# Side-chain changes in a minibinder against an HxlR-type helix-turn-helix protein

The binder covers a target surface built around a short loop, with neighbouring phenylalanines on one side and an alanine-bearing helix on the other. The patch extends across another helix to a loop near the C-terminus. The target is an HTH hxlR-type domain-containing protein from Alphaproteobacteria, and the 89-residue minibinder meets it mainly through helices 2 and 3.

Target sequence: MRWSELESADCPIARALSILGDRWTLMILRDCFFGVHRFEAFQANLGISRTILRDRLAHLVQAGILVQRPYQDRPVRYDYVLSAKGKALNGVMLMLGEWGRTAVDGQPETQIRHRHQTCGHVLTPYVACAACGEEVVAKDVRAVRAA

Starting binder sequence: MEKYIKKFKKFIEIIKATLAKAKDKKFRIQLEDKIDQLSDAVNNPEKYTEEDFEFLDYQASVFAAELIDLVRKHGLTEFEKAIKEYLKQ

A model of the two together, with the target as the first chain:
């Protein structure tokens, strides 16, 4: 399925995959949330080819997820930083990581956790309904059509 | 904002000390990238909002947590205590 077919789909998951539906793209985004911002640093962290990295960074910039910011004029070189739209993926990345912590059978749990600075506890993220504040589980969800 | 600048200055010094002993090219690039990011905020704070500093602090904490594993991997465990102290802030 082509990226353009996912982009136009009336399916929110398909639309998200039109931007995120590549393992390199997700790993680049993880690095962005770690504060990695330069081409050479992405390449060093990921072991990704220059051609793939260039293409994925360009796609994320075109999608408005990353912003290029010049840091050198001669030759021109850019930082790649998360836009406001890109920062909105933080919850998605936290939930993906929480699921992924134990997802591979036969592998130990990953060790890096996050501290919730507001309360000081180790963060255990979950999905809650913004209208009522209650945790959301599958049995309590039904599909509807907007007006 | 001033608490983040003070905090970042401490971390920059830890990273610079680690960089001075790091020999692996890929590891050196990772350290230099973080120094550059944090130094820009420390030296040009007028370019940043309080929210930007809060996000940089989040990013720095994630890097610091991974940096513990990196210094162990590269035989630079003398820096581990300082990194852990930074994380407790």
């Amino acid at each position: 399925m082509r990226w353009s077919e996912l982009e136009s789909a009336d399916c929110p998951i398909a639309r998200a995959l039109s931007i995120l539906g590549d393992r390199w793209t997700l790993m680049i985004l993880r690095d962005c949330f770690f504060g990695v911002h330069r081409f050479e640093a992405f390449q060093a962290n990921l072991g990704i080819s220059r051609t793939i990295l260039r293409d994925r960074l360009a796609h994320l910039v075109q999608a408005g997820i990353l912003v290029q910011r010049p840091y050198q004029d001669r030759p021109v070189r850019y930082d790649y930083v998360l836009s406001a739209k890109g920062k909105a993926l933080n919850g998605v990345m936290l939930m993906l990581g929480e699921w992924g912590r134990t997802a591979v059978d036969g592998q130990p749990e990953t060790q890096i956790r996050h501290r919730h600075q507001t309360c000081g506890h180790v963060l255990t993220p979950y999905v809650a309904c913004a209208a009522c504040g209650e945790e959301v589980v599958a049995k309590d969800v039904r599909a509807v059509r907007a007006a | 904002m001033e608490k983040y600048i003070k905090k970042f200055k401490k971390f920059i010094e830890i990273i610079k000390a680690t960089l001075a002993k790091a020999k692996d090219k890929k590891f050196r690039i990772q350290l230099e990238d973080k120094i550059d990011q944090l130094s820009d905020a420390v030296n040009n704070p007028e370019k940043y909002t309080e929210e930007d500093f809060e996000f940089l602090d989040y990013q720095a904490s994630v890097f610091a947590a991974e940096l513990i594993d990196l210094v162990r991997k590269h035989g630079l465990t003398e820096f581990e205590k300082a990194i852990k102290e930074y994380l407790k802030q």

All structures and binding outcomes here are computed, not measured. Each trial modifies the baseline, meaning the best design so far, and is compared with it.

## Trial 1: A65I/E66I/K88Q

On binder helix 3, A65 touches target I112, and E66 lies against target F34 and I112. K88, on helix 4, grazes target R115. With A65I/E66I/K88Q, predicted binding holds steady, and the starting design remains the baseline.

I65 keeps target I112, I66 keeps only target F34, and Q88 has no lasting partner. Extra hydrophobic bulk at this edge seems to offer little.

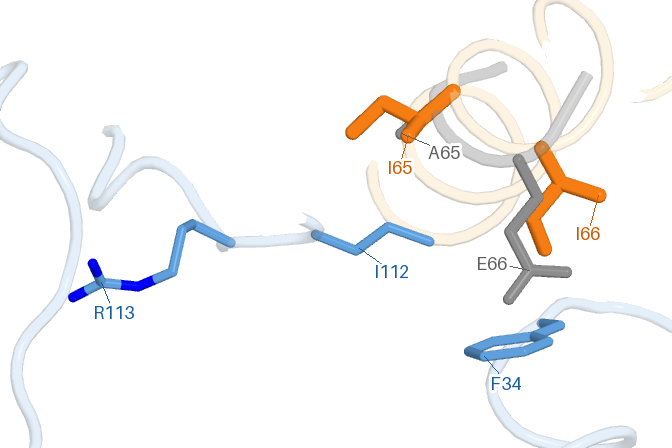
E66I and A65I near target F34, I112 and R113, with old side chains gray, new ones orange and target residues blue. Only one of the repeated predictions is pictured each time, with dashes for its possible hydrogen bonds; the text follows the consensus of the predictions, so the two can differ.

## Trial 2: K34R/V62A

K34, on helix 2, hydrogen-bonds to the backbone of target F34, while V62, on helix 3, rests against that residue. Given K34R/V62A, predicted binding to the target rises sharply. Both changes enter the baseline.

R34 lies against target G35 and bonds to its backbone, A62 still touches target F34, and binder Y58 settles against target N90. Arginine's reach may suit the loop, and alanine may let helix 3 sit more snugly, but their contributions cannot be separated.

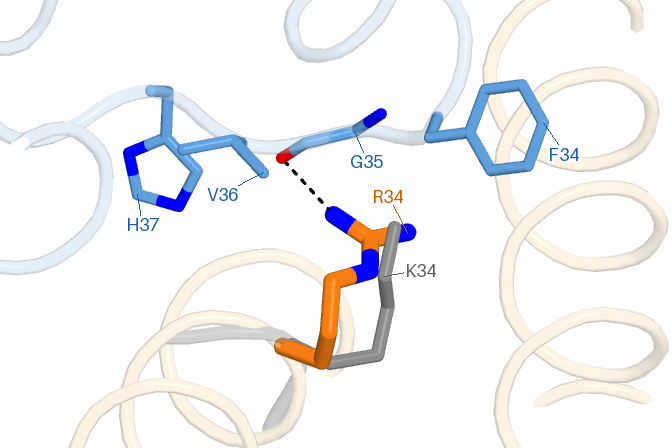
K34R beside target F34, G35, V36 and H37.

## Trial 3: Q30E/Q59V

Q30, on helix 2, hydrogen-bonds to target N45. Q59, on helix 3, bonds to the backbone of target C32 and touches target F33 and G35. Variant Q30E/Q59V is modelled as a badly compromised binder and is set aside.

E30 only brushes target N45. V59 contacts target F33, F34 and G35 without the backbone bond. A short, branched side chain may fit this spot poorly, though the new charge at position 30 could also matter.

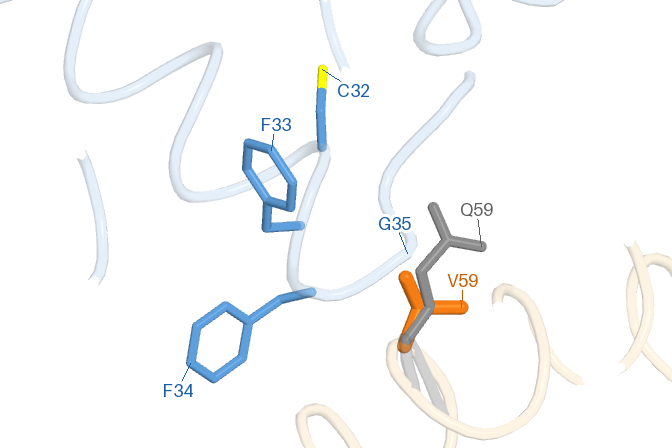
Q59V beside target C32, F33, F34 and G35.

## Trial 4: F55A/A65G

On helix 3, F55 nestles against target F33, L82 and K87, and A65 touches target I112. On this prediction, F55A/A65G would make binding much weaker, so the baseline stands.

No reliable arrangement of the complex emerges. Losing the ring plausibly leaves a hydrophobic patch uncovered, and glycine may also loosen the helix.

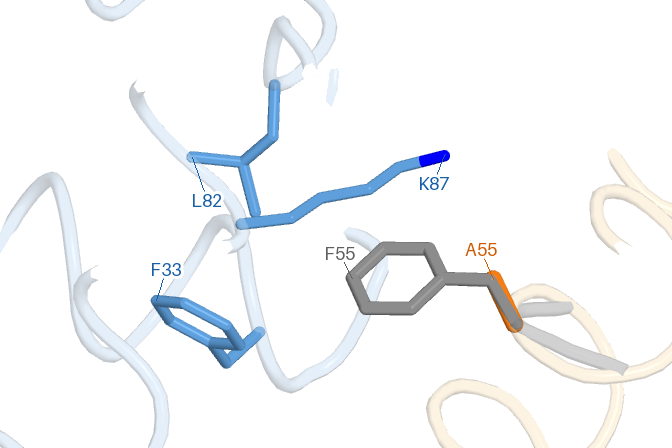
F55A near target F33, L82 and K87, with the variant laid onto the baseline's pose.

## Trial 5: D33L/E66Y

D33, on helix 2, hydrogen-bonds to target H37 and touches target A41. In this baseline, E66 forms a salt bridge with target R30 and contacts target F34 and I112. With D33L/E66Y, computed binding weakens greatly, and neither change is kept.

L33 rests on target R38 and A41, and binder D36 loses its salt bridge to that arginine. Y66 trades its own bridge for a hydrogen bond to target N45. The added packing probably cannot repay the lost polar contacts.

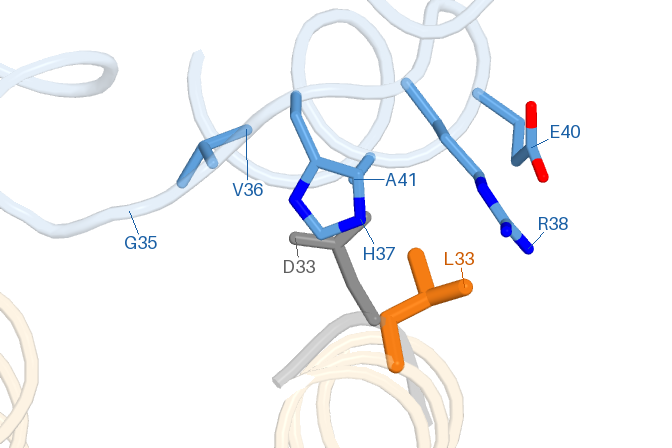
D33L among target H37, R38, E40 and A41.

## Trial 6: F55V/Q59Y/L87V

F55 covers target F33, L82 and K87, Q59 bonds to target C32, and the backbone of L87, on helix 4, bonds to target R115. Given F55V/Q59Y/L87V, expected binding drops steeply. The baseline is unchanged.

Neither valine holds a stable target contact. Y59 lies across target F34, G35 and H37, while binder D33 and R34 lose their bonds to target H37 and G35, respectively. The tyrosine may crowd the loop while V55 falls short of its patch.

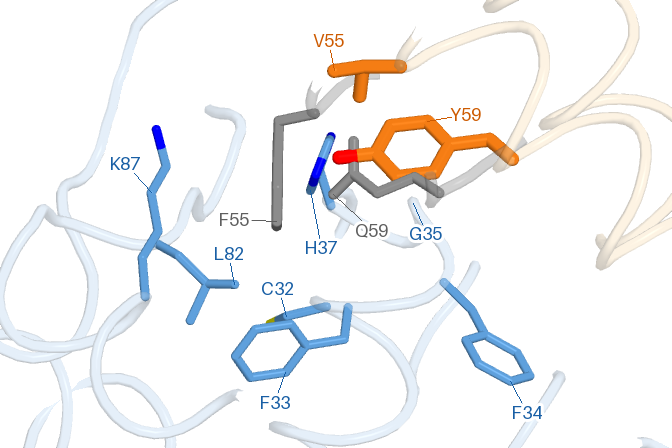
Q59Y and F55V with target F33, F34, G35, H37, L82 and K87.

## Trial 7: Q30H/D33H/Y58Q

Binder Q30, D33 and Y58 hydrogen-bond to target N45, H37 and N90, respectively. Variant Q30H/D33H/Y58Q is predicted to be a far poorer binder and goes no further.

Its placement is too uncertain for contacts to explain the result. Histidine may be a poor substitute for the compact, charged aspartate, but both interface helices change at once.

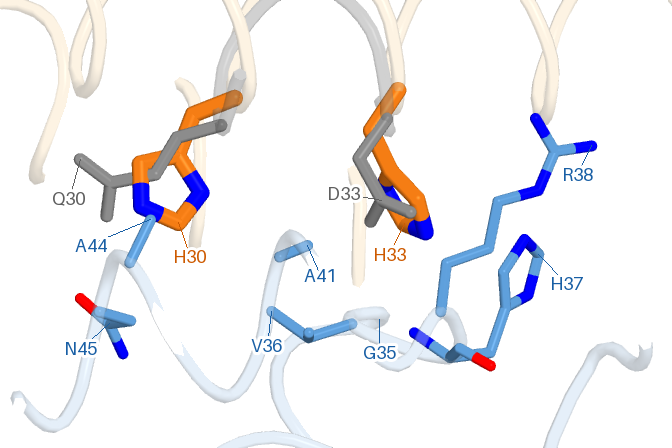
D33H and Q30H near target H37, R38, A41 and N45.

## Trial 8: F55L/Q59W

F55 and Q59 sit a turn apart and both touch target F33, with Q59 also reaching target C32 and G35. On this prediction, F55L/Q59W would leave binding far weaker. The pair is discarded.

The binder cannot be placed with confidence. Leucine lacks phenylalanine's broad face, and tryptophan may be too large for the space beside the loop; either could be responsible.

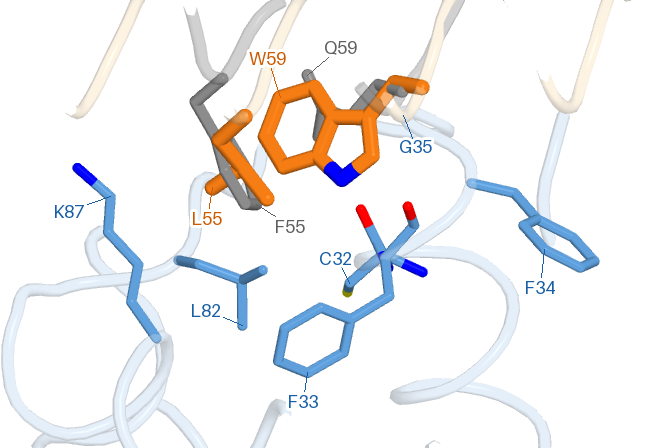
Q59W and F55L near target C32, F33, G35, L82 and K87.

## Trial 9: Q59Y/K88W

Q59 bonds to the backbone of target C32, whereas K88 only skims target R115. With Q59Y/K88W, modelled binding weakens severely, and the baseline stays.

W88 remains peripheral. Y59 presses on target F33, F34 and G35, and binder D33 and R34 lose the same bonds as in trial 6. Since F55 is intact here, the repeat suggests that a ring at position 59 disturbs how helix 2 meets the loop.

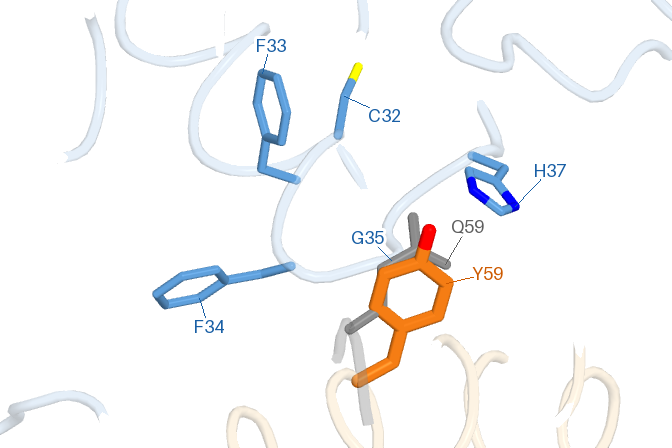
Q59Y beside target C32, F33, F34, G35 and H37.

## Trial 10: Q30N/D36S

On helix 2, Q30 hydrogen-bonds to target N45, and D36 forms a salt bridge with target R38. Given Q30N/D36S, predicted binding rises, and this variant becomes the baseline.

N30 scarcely reaches target N45, and S36 gives up the salt bridge for a hydrogen bond to target H37. A small hydroxyl may suit the histidine's surroundings better than a second carboxylate near binder D33, although neither change is tested alone.

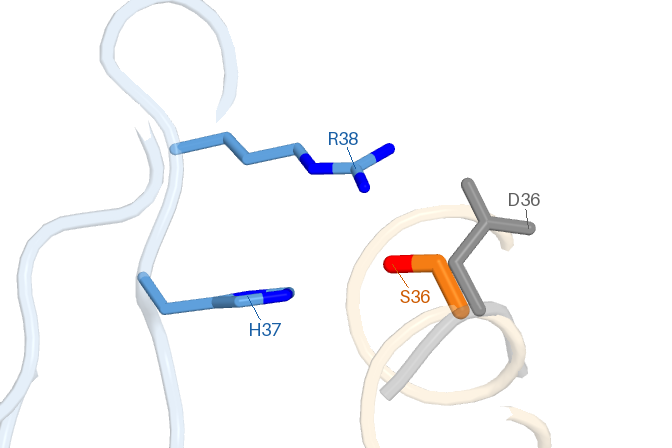
D36S beside target H37 and R38.

## Trial 11: K26R/K47Y/Q59T

K26, on helix 2, touches target A44, and K47 sits in a binder loop with no regular target partner. Q59 contacts target C32, F33 and G35. Variant K26R/K47Y/Q59T behaves as a compromised binder in the model and is not retained.

R26 keeps target A44 and Y47 stays unengaged, while T59 retains only target F33. Threonine's short reach is the likeliest cost.

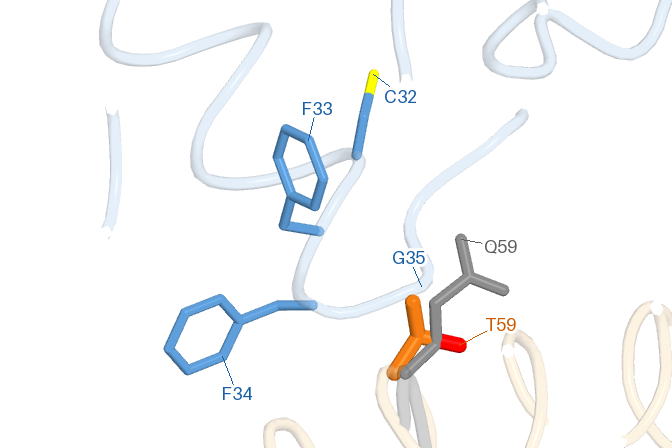
Q59T near target C32, F33, F34 and G35.

## Trial 12: F55L/F63I

F55 spans target F33, L82 and K87, while F63, further along helix 3, grazes target F34. On this prediction, F55L/F63I would make binding much weaker. Neither change carries forward.

L55 touches only target K87, and I63 remains marginal. Binder D33 and R34 also lose hydrogen bonds to the target loop. Hydrophobicity alone appears insufficient at position 55, where the ring's breadth may help seat the whole binder.

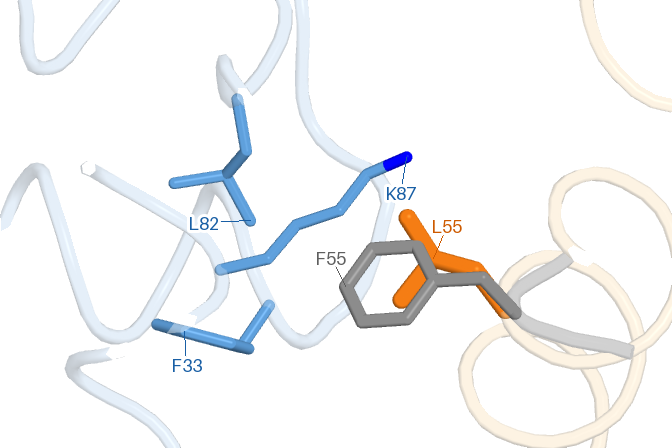
F55L beside target F33, L82 and K87.

## Trial 13: A17E/A20K/Q37L

A17 and A20, on helix 1, make no lasting target contact. Q37, on helix 2, lies over target G35 and H37. With A17E/A20K/Q37L, predicted binding improves, and all three changes join the baseline.

L37 covers the same residues. Binder R34 loses its bond to target G35 but now touches target V36, and binder Y58 gains target F33 and H114. Leucine may give the loop a better nonpolar cover. E17 and K20 stay off the interface but could stabilize their helix by pairing.

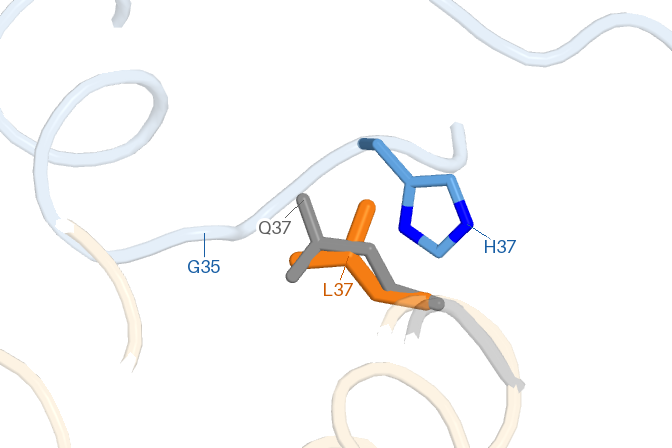
Q37L over target G35 and H37.

## Trial 14: R34A/E66I

R34 lies along target G35 and V36, and E66 pairs with target R30 while touching target F34. Given R34A/E66I, computed binding drops, so the baseline holds.

A34 falls out of contact, and I66 meets target F34 and I112 without a salt bridge. E66I is tolerated in trial 1, where there is no bridge to lose, so either the missing charge pair or the missing arginine could explain this result.

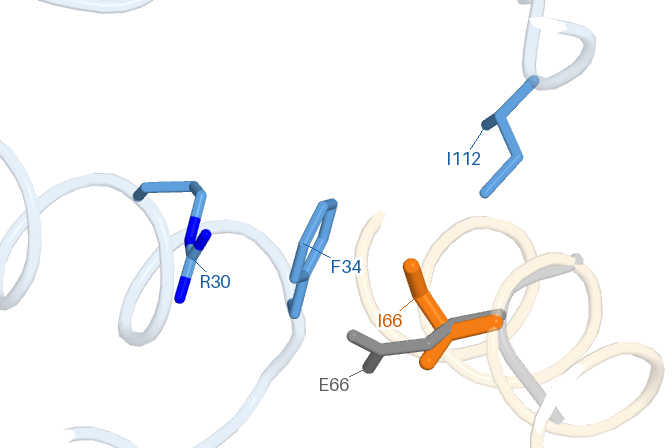
E66I near target R30, F34 and I112.

## Trial 15: I29W/A62W

I29, on helix 2, fits against target E40, A41 and A44, and A62 faces target F34. Variant I29W/A62W is modelled as a heavily compromised binder and is dropped.

W29 keeps only target E40. W62 touches target F33 and F34 and bonds to target H114, while binder Y58 loses target F33 and H114. The large rings seem to displace existing packing, despite the new contacts.

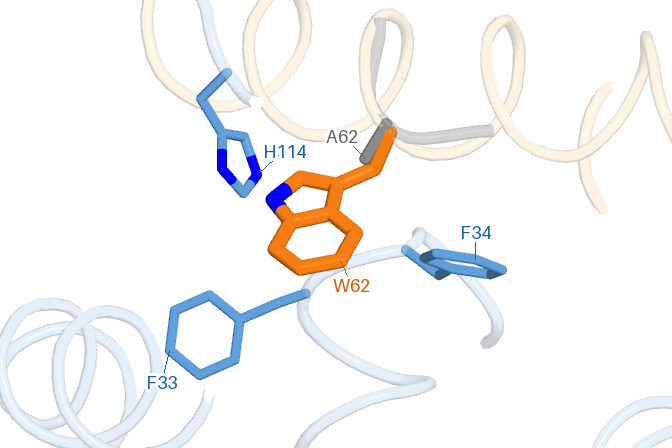
A62W among target F33, F34 and H114.

## Trial 16: Q59M/K84E

Q59 bonds to target C32 and rests on target F33 and G35, while K84, on helix 4, has no consistent target contact. On this prediction, Q59M/K84E would make binding about the same. The baseline is retained.

M59 preserves the packing without the hydrogen bond, E84 stays unengaged, and binder R34 gains a bond to the backbone of target F34. A slender, flexible shape may therefore matter more at position 59 than the bond itself.

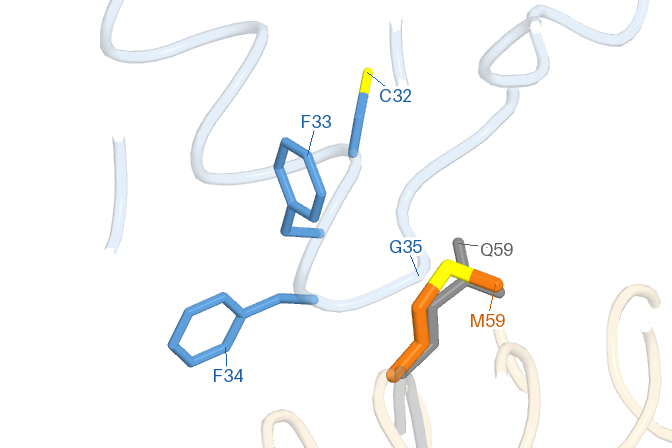
Q59M beside target C32, F33, F34 and G35.

## Trial 17: F55E/L87Y/K88E

F55 sits on target F33, L82 and K87. Binder L87 bonds through its backbone to target R115, which binder K88 lightly touches. With F55E/L87Y/K88E, expected binding weakens greatly, and the variant is set aside.

The model gives no dependable binding geometry. Glutamate could in principle pair with target K87, but probably suits the adjoining hydrophobic surface poorly. The helix 4 changes may contribute too.

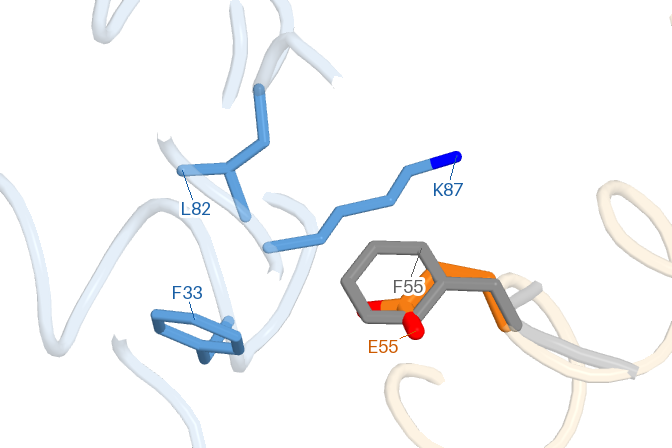
F55E near target F33, L82 and K87.

## Trial 18: L37Y/D69M

L37 covers target G35 and H37, and D69, on helix 3, just reaches target I112. Given L37Y/D69M, predicted binding drops. Neither change is adopted.

Y37 keeps target H37 but leaves G35 for target D79 and V81, and M69 has no stable partner. Binder D33 and S36 lose hydrogen bonds to target H37, and D33 ends up near the like-charged target D79. The longer ring may pull this polar cluster out of alignment.

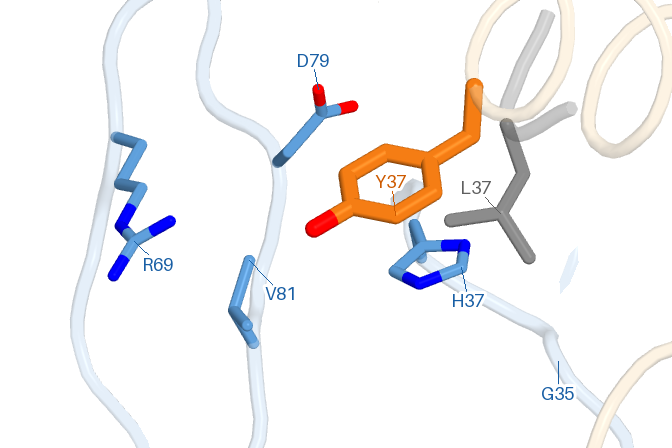
L37Y with target G35, H37, R69, D79 and V81.

## Trial 19: L37F/A62V

L37 rests on target G35 and H37, and A62 on target F34. Variant L37F/A62V is predicted to be a much poorer binder, leaving the baseline in place.

F37 shifts toward target V81, and binder D33 and S36 again lose bonds to target H37, which points to aromatic bulk as a problem. V62 still touches target F34, but binder Y58 loses target F33. Restoring valine may add to the cost, consistent with trial 2.

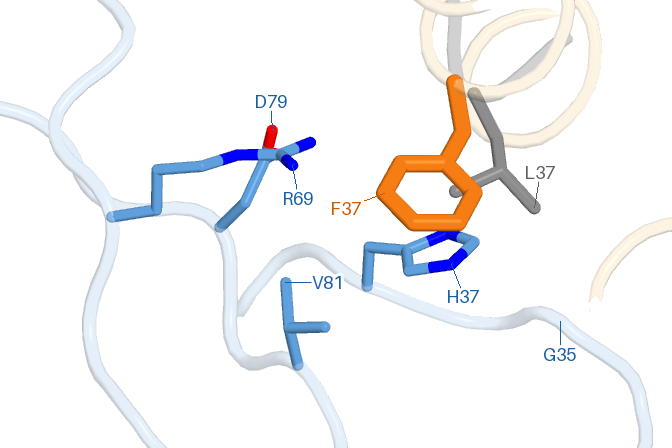
L37F with target G35, H37, R69, D79 and V81.

## The resulting design

The best design overall comes from trial 13 and carries A17E/A20K/Q30N/K34R/D36S/Q37L/V62A. Its interface is modelled with confidence, and its predicted binding is far better than that of the start.

Final binder sequence: MEKYIKKFKKFIEIIKETLKKAKDKKFRINLEDRISLLSDAVNNPEKYTEEDFEFLDYQASAFAAELIDLVRKHGLTEFEKAIKEYLKQ

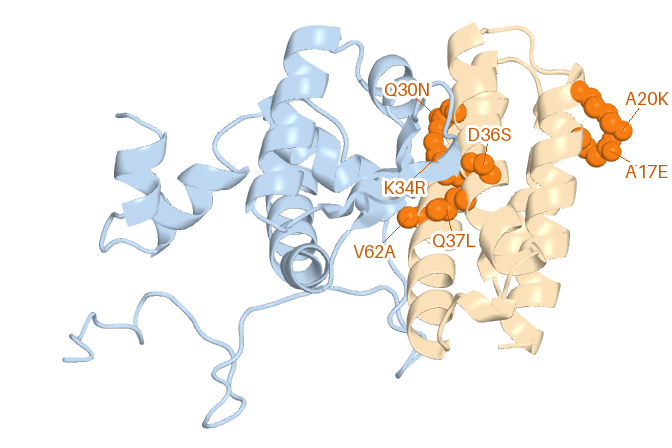
The whole final complex, with the target pale blue, the binder pale orange and side chains that differ from the start as orange spheres.

## What this target wants from a binder

Every trial combines changes, so preferences at single positions are inferences. On binder helix 3, the predictions favor phenylalanine at 55, spanning target F33, L82 and K87. They favor a long, slender glutamine or methionine at 59 and a small alanine at 62, opposite target F34. Binder Y58 and E66 add polar contacts to target N90 and R30.

On helix 2, the predictions favor a close fit to the target loop from G35 to R38. Binder D33 and S36 hydrogen-bond to target H37, while binder R34 and L37 cover the loop. Nearby, binder I29 fits against the helix bearing target A41 and A44.

The predictions argue against smaller or charged residues at binder position 55, aromatic or beta-branched residues at 59, aromatic rings at 37, added bulk at 29 and 62, and replacing D33. Across these variants, they favor preserving the fit around the target loop and its phenylalanines over reaching for new contacts with large rings.